The target is NTP pyrophosphohydrolase from Micrococcus.

Target sequence: MTATMHPHVEDSTDGLTTTSADRAEEVAARWAQEVWIARARRLAASAERAVLVFPEVASARFAIDGGPAAPTVDIDCTVLSGEDTEAVIETITCKVVADLEQLLDARFATRRINVQVAAEPVVPGIGVVELA

Starting binder: NSLKEKKKEIKSFLLYSAIETFYDQFEIPEKVLKESGLFNEKEIKEYKDKFFEKSKKAFRIIMSFLN

Modelled complex:
């Protein structure tokens, strides 16, 4: 029954032979994903600092996650109420997001954008003065 | 001063960050591939060419961001 010993080799040779090639592709794919994630996180950190050029922006947090096939963005901002508030919000939620998509060469599959509008601080102690 | 100038400043921040990460991508992938011991010279060239083509696209996007 020596013929039986020979047929068993055929079914595993393709798997074993391609295992090194599969590992090489897996390493390269993991590296590409690591690079994308690092780049996305750096851009998100840059975006949250960049929007602070608006004095109306009291705080900003940007987080980008996922991967190049299905990236996600999470934005939490607090913007002070004022004359330019709506324009500032539009810039953050539309323009900056579009810039991030362009630089990442990907469309966000999921967007969670939360903007709170806060009143401007502080009325003088001796009376209310309209500051505007 | 103006909203237009602040928008330009934001765009400059993002572009600078994108340029920094772009150059890191080129040097790091080749080093990782060589040190893994899993890749022969032909495979390294193939993966390097794939990263290079992807990086050319990113570079074109970065350059279009300036204009």
């Amino acid at each position: 029954m020596t013929a039986t010993m020979h047929p068993h080799v055929e079914d595993s040779t393709d798997g074993l032979t391609t295992t090194s090639a599969d590992r090489a592709e897996e390493v390269a794919a993991r590296w590409a994903q690591e690079v994308w994630i690092a780049r996305a996180r750096r851009l998100a950190a840059s975006a949250e600092r960049a929007v602070l050029v608006f004095p109306e922006v009291a705080s900003a947090r940007f987080a980008i996650d996922g991967g190049p096939a299905a990236p996600t963005v999470d934005i939490d901002c607090t913007v002070l109420s004022g004359e330019d508030t709506e324009a500032v919000i539009e810039t953050i939620t539309c323009k900056v997001v579009a810039d991030l998509e362009q630089l990442l060469d990907a469309r966000f599959a999921t967007r969670r954008i939360n903007v709170q509008v806060a009143a401007e601080p502080v009325v003088p102690g001796i009376g209310v003065v309209e500051l505007a | 001063n103006s909203l237009k100038e602040k928008k330009k400043e934001i765009k400059s921040f993002l572009l600078y960050s994108a340029i920094e990460t772009f150059y890191d991508q080129f040097e790091i992938p080749e080093k990782v591939l060589k040190e893994s011991g899993l890749f022969n010279e032909k495979e390294i060239k193939e993966y390097k060419d794939k990263f290079f083509e992807k990086s050319k696209k990113a570079f074109r996007i970065i350059m279009s961001f300036l204009n």

All structures and binding outcomes here come from computational prediction, and none was measured in an experiment.

## Round 1: L3

L3->K replaced a leucine in the binder's first helix that rested on target F54. The result was a predicted loss. The variant had no reliable pose, so its contacts offered no explanation, though lysine may be a poorer partner for an aromatic ring.

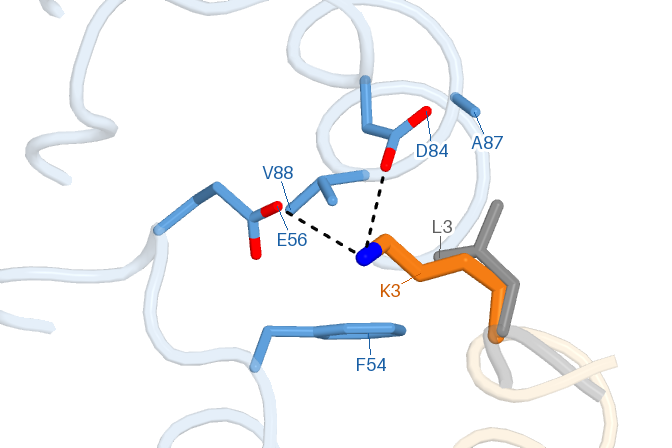
L3->K is shown near target F54, E56 and D84, with the old side chain gray, the new one orange and target residues blue. Throughout, dashed lines are the polar contacts of just the one model drawn; only those that persist from model to model count as bonds in the text.

## Round 2: V32

Binder V32, in the first helix, lay against target W31 and was mutated V32->H. A predicted gain made this the new baseline. The histidine packed against target E34 and hydrogen-bonded to it, while binder S17 and E20 picked up target R42. A longer, polar side chain probably suited this spot between an aromatic ring and an acid.

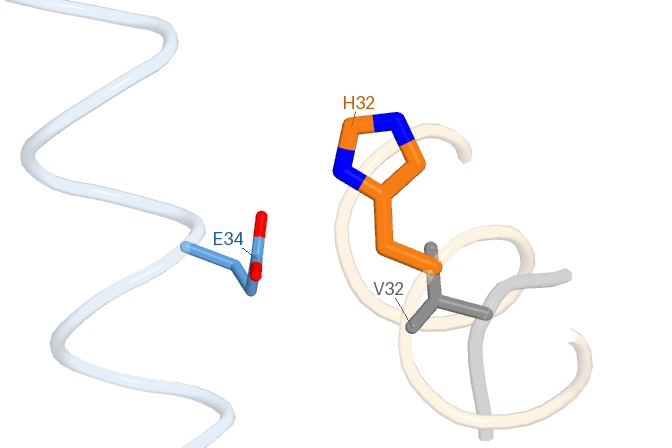
V32->H is shown beside target E34, with the old binder overlaid on the new pose.

## Round 3: L14, E20 and Q25

This round combined L14->F, E20->D and Q25->E. On the target, the leucine had touched S46, A47 and D99, the glutamate had formed a salt bridge with R42, and the glutamine had contacted V35 and hydrogen-bonded to W31 and R39.

Together they gave a predicted loss and were dropped. No dependable pose emerged. Phenylalanine may have crowded its site, but no single mutation could be blamed.

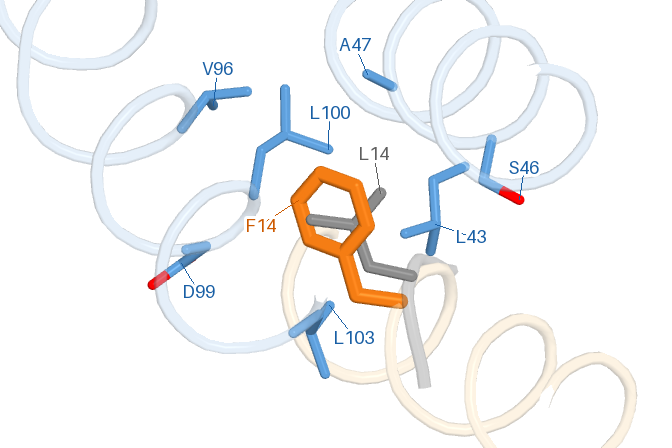
L14->F is shown among target L43, S46, A47, D99 and L103.

## Round 4: L3 and L33

L3->K was paired with L33->I, at positions that had touched target F54 and target R30 and W31, respectively. The baseline stayed, as the pair brought a predicted loss. The pose was too uncertain to interpret, and since the lysine had already lost alone, little was learned about the isoleucine.

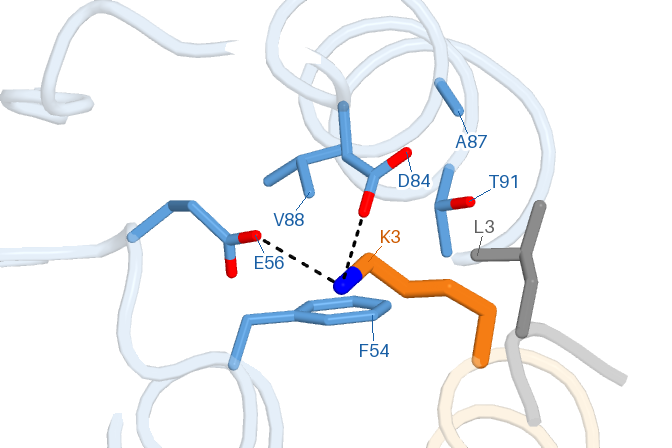
L3->K is shown with target F54, E56, D84 and T91.

## Round 5: E20, T21 and F51

The mutations were E20->D, T21->A and, in the second helix, F51->Y. The glutamate had paired with target R42, the threonine had leaned on target R39 and R42, and the phenylalanine on target W31 and V35.

All three were carried forward on a predicted gain. Binder D20 kept the salt bridge, A21 kept R39 and Y51 kept W31. Binder S17 also moved its hydrogen bond from target S46 to the backbone of R42. Smaller side chains may have let the helix settle closer to the arginines, although the credit could not be divided.

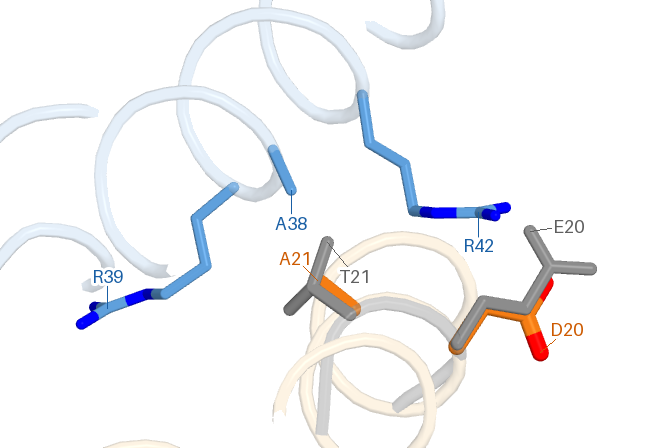
T21->A and E20->D are shown facing target A38, R39 and R42.

## Round 6: L14 and E30

L14->A and E30->D shortened binder residues that had touched target S46 and A47, and target W31, respectively. A large predicted loss followed, and both were discarded. The variant found no convincing pose. Alanine plausibly left a gap where leucine had fitted, but the aspartate may have contributed.

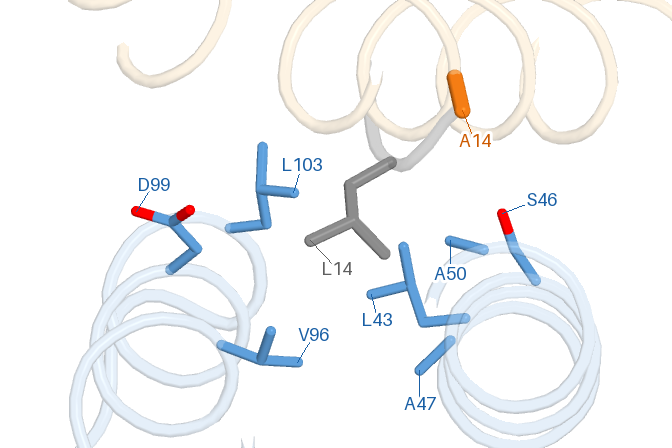
L14->A is shown near target S46, A47 and L103, with the variant overlaid on the earlier pose.

## Round 7: L14 and F65

L14->Y came with F65->Y. The leucine had sat on target S46 and A47, and the phenylalanine, near the end of the second helix, on target D99, Q102 and L103.

The predicted loss was large, leaving the baseline in place. Again no trustworthy pose formed. With larger and smaller replacements all losing, position 14 appeared to need leucine's shape, though it was never mutated alone.

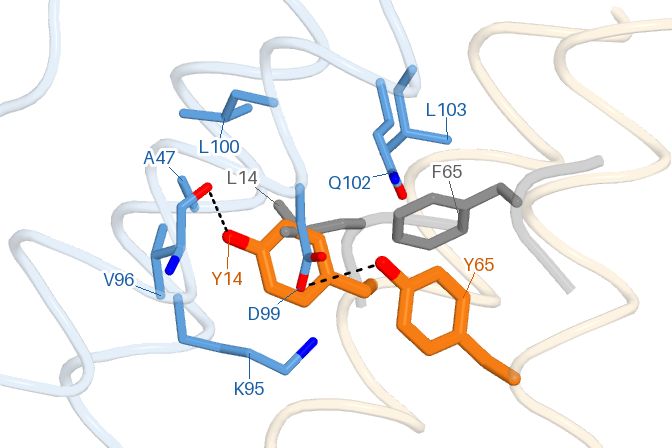
L14->Y and F65->Y are shown with target A47, D99, Q102 and L103.

## Round 8: F13 and D24

F13->I and D24->E both fell in the first helix. The phenylalanine had covered target R49 and A50, with a backbone hydrogen bond to target S46, and the aspartate had formed a salt bridge with target R42.

The pair earned a predicted gain and joined the baseline. Binder I13 kept A50 and the hydrogen bond but released R49, while E24 preserved the salt bridge. The contacts changed too little to explain the gain.

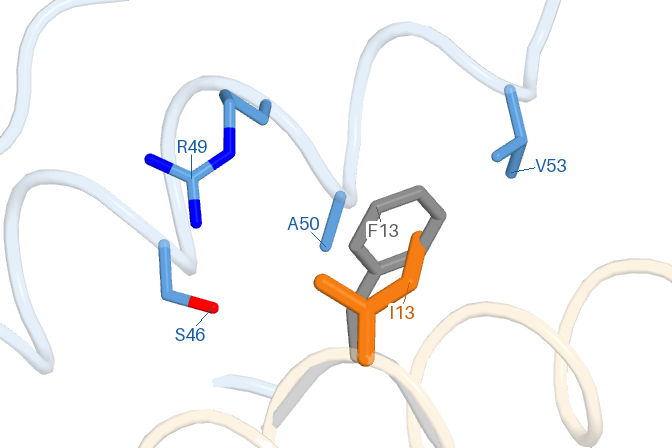
F13->I is shown against target S46, R49, A50 and V53.

## Round 9: A58

A58->Q lengthened a residue in the second helix that had only grazed target R39. It was kept as a predicted gain. The glutamine packed against R39, and elsewhere binder K11 formed a salt bridge with target D99 and binder I28 met target V35. The extra reach probably bridged a gap that alanine could not.

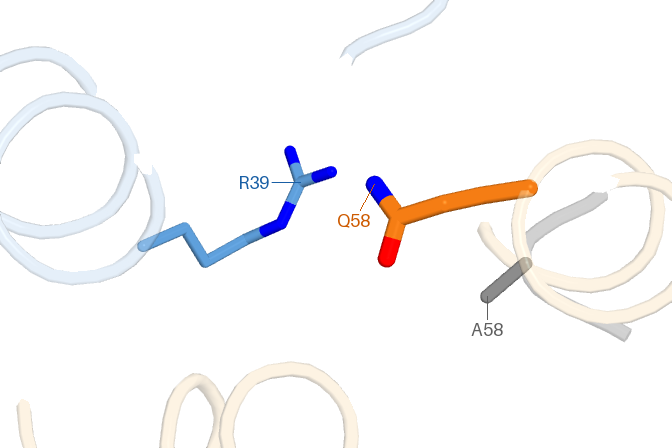
A58->Q is shown beside target R39, with the old binder overlaid on the new pose.

## Round 10: K7 and H32

K7->E reversed a charge that had rested on target T91, and H32->V restored valine where histidine had touched target W31. This combination was set aside after a predicted loss. Binder E7 made a salt bridge with target K95 and V32 still touched W31, but contacts with target P55 and A24 disappeared. Given round 2, removing the histidine was the likelier cause, and the new salt bridge did not compensate.

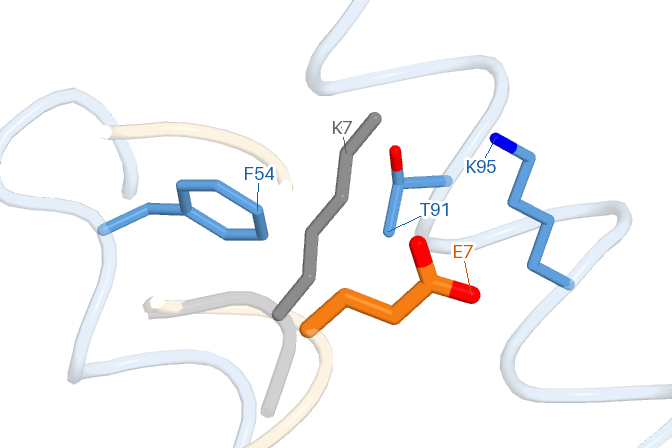
K7->E is shown near target F54, T91 and K95.

## Round 11: S17 and Y51

S17->N and Y51->P altered residues that were by then only brushing the target, the serine at R42, L43 and S46 and the tyrosine at V35. They produced a large predicted loss and were not kept. The asparagine hydrogen-bonded to target S46, but the proline made no lasting contact, and the salt bridge to target D99 vanished. Proline lacks the backbone NH that a helix relies on, so distortion of the second helix was a likely cause.

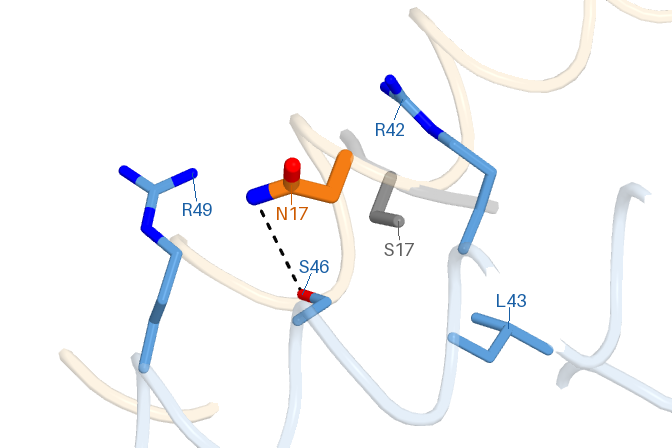
S17->N is shown with target R42, L43, S46 and R49.

## Round 12: I28 and E43

I28->T was tested with E43->I. The isoleucine had packed on target E34 and V35, and the glutamate, in the second helix, on target S20. The baseline survived, since the outcome was a predicted loss. Binder T28 only skimmed E34, and I43 scarcely reached target V27. Other binder residues shifted from target A24 and V27 toward W31. Weaker nonpolar cover of V35 may have mattered, but neither mutation was isolated.

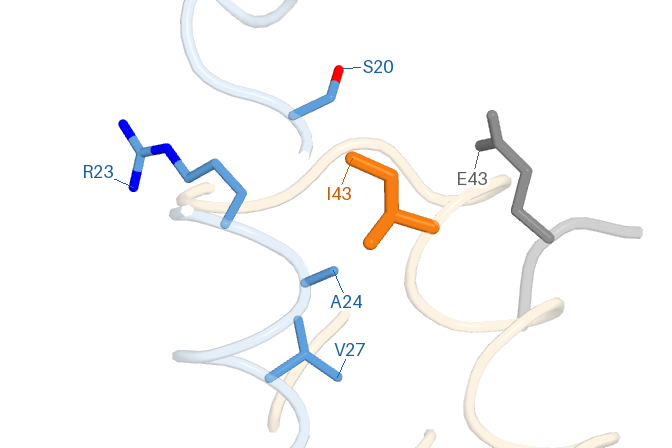
E43->I is shown near target S20, R23, A24 and V27, with the old binder overlaid on the new pose.

## Round 13: L3

L3->K was applied to the current baseline, where the leucine still lay on target F54. Predicted binding was essentially unchanged, and leucine was retained. This time the lysine packed on F54 and formed salt bridges with target E56 and D84. The intervening mutations may have made the binder more tolerant here, but the added charge pairs brought no net benefit.

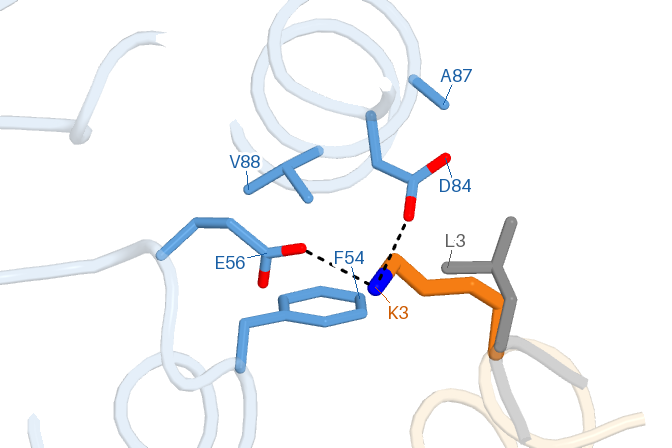
L3->K is shown among target F54, E56 and D84.

## Round 14: H32

H32->V was tried alone, removing the histidine that lay on target W31. A predicted loss kept histidine in the baseline. The valine hardly reached target E34, and nearby binder contacts with target V35, A24 and S20 fell away. The baseline histidine had shown no hydrogen bond to E34, so its value probably also lay in its reach and in steadying its neighbours.

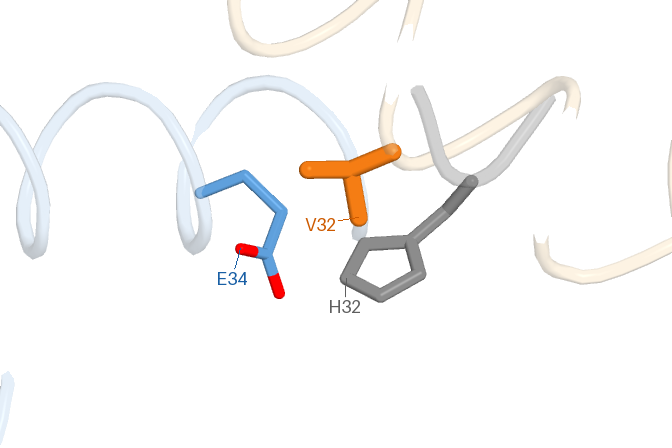
H32->V is shown beside target E34, with the old binder overlaid on the new pose.

## Round 15: P29

P29->I replaced a proline in the first helix that touched target A28. The mutation entered the baseline with a predicted gain. The isoleucine packed on target V35, binder D20 regained its packing on target R42, and binder Y47 hydrogen-bonded to target E25. A more regular helix and a larger nonpolar side chain could both have helped.

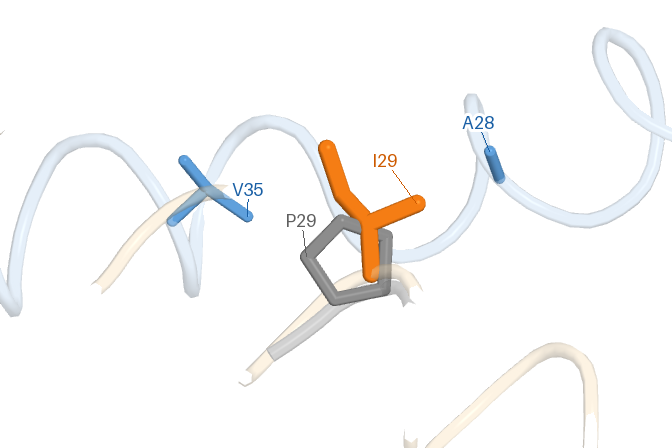
P29->I is shown with target A28 and V35.

## Round 16: L15 and Q25

L15->G changed a residue with no consistent target contact, and Q25->S shortened one that had touched target V35 and R39. Both were adopted, giving a predicted gain. Binder S25 kept V35, and G15 stayed off the target. Binder L14 reached target A50, S17 hydrogen-bonded to target S46, and I28 met target W31, although the salt bridge to target D99 was lost. Less bulk may have let the helix reseat, but the two effects were not separated.

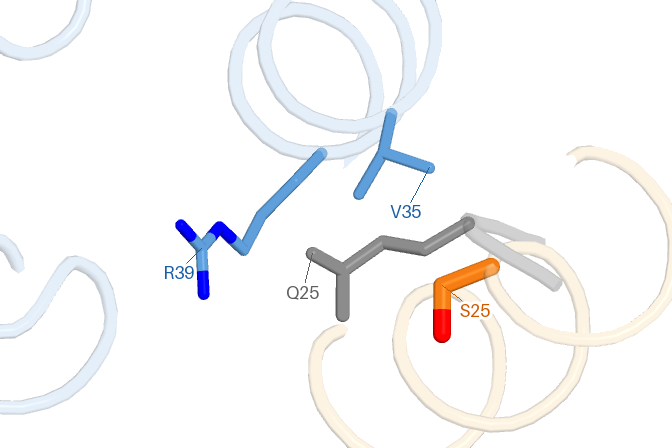
Q25->S is shown near target V35 and R39.

## The resulting design

The round 16 design was the best overall, with a large predicted gain over the start and a confidently modelled interface.

Final binder: NSLKEKKKEIKSILGYSAIDAFYESFEIIEKHLKESGLFNEKEIKEYKDKYFEKSKKQFRIIMSFLN

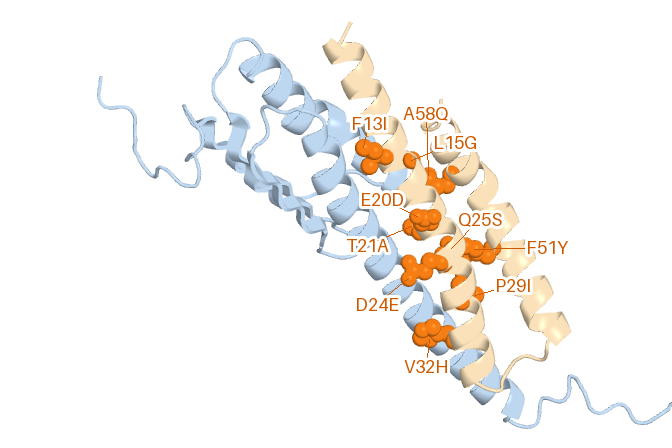
The whole complex is shown with the target pale blue, the binder pale orange and the side chains that differ from the start as orange spheres.

## What this target wants

The predictions favored a long helix laid along the target from F54 to W31. At one end, nonpolar binder residues L3, I10, I13 and L14 covered target F54, V53, A50 and A47. In the middle, small residues at binder positions 17, 21 and 25 accompanied acids at 20 and 24 facing target R42. At the other end, binder I28, I29, H32, Y47 and Y51 gathered around target W31, with the histidine also bonding to target E34. From the second helix, Q58, I62 and F65 met target L103.

The best-supported choices, each tested alone, were histidine at binder position 32, glutamine at 58 and isoleucine in place of proline at 29. The predictions argued against valine at 32 and, less directly, against resizing L14, making position 28 polar or putting proline in the second helix. New salt bridges from binder positions 3 and 7 came with no predicted gain, so shape and packing appeared to count for more than added charge pairs.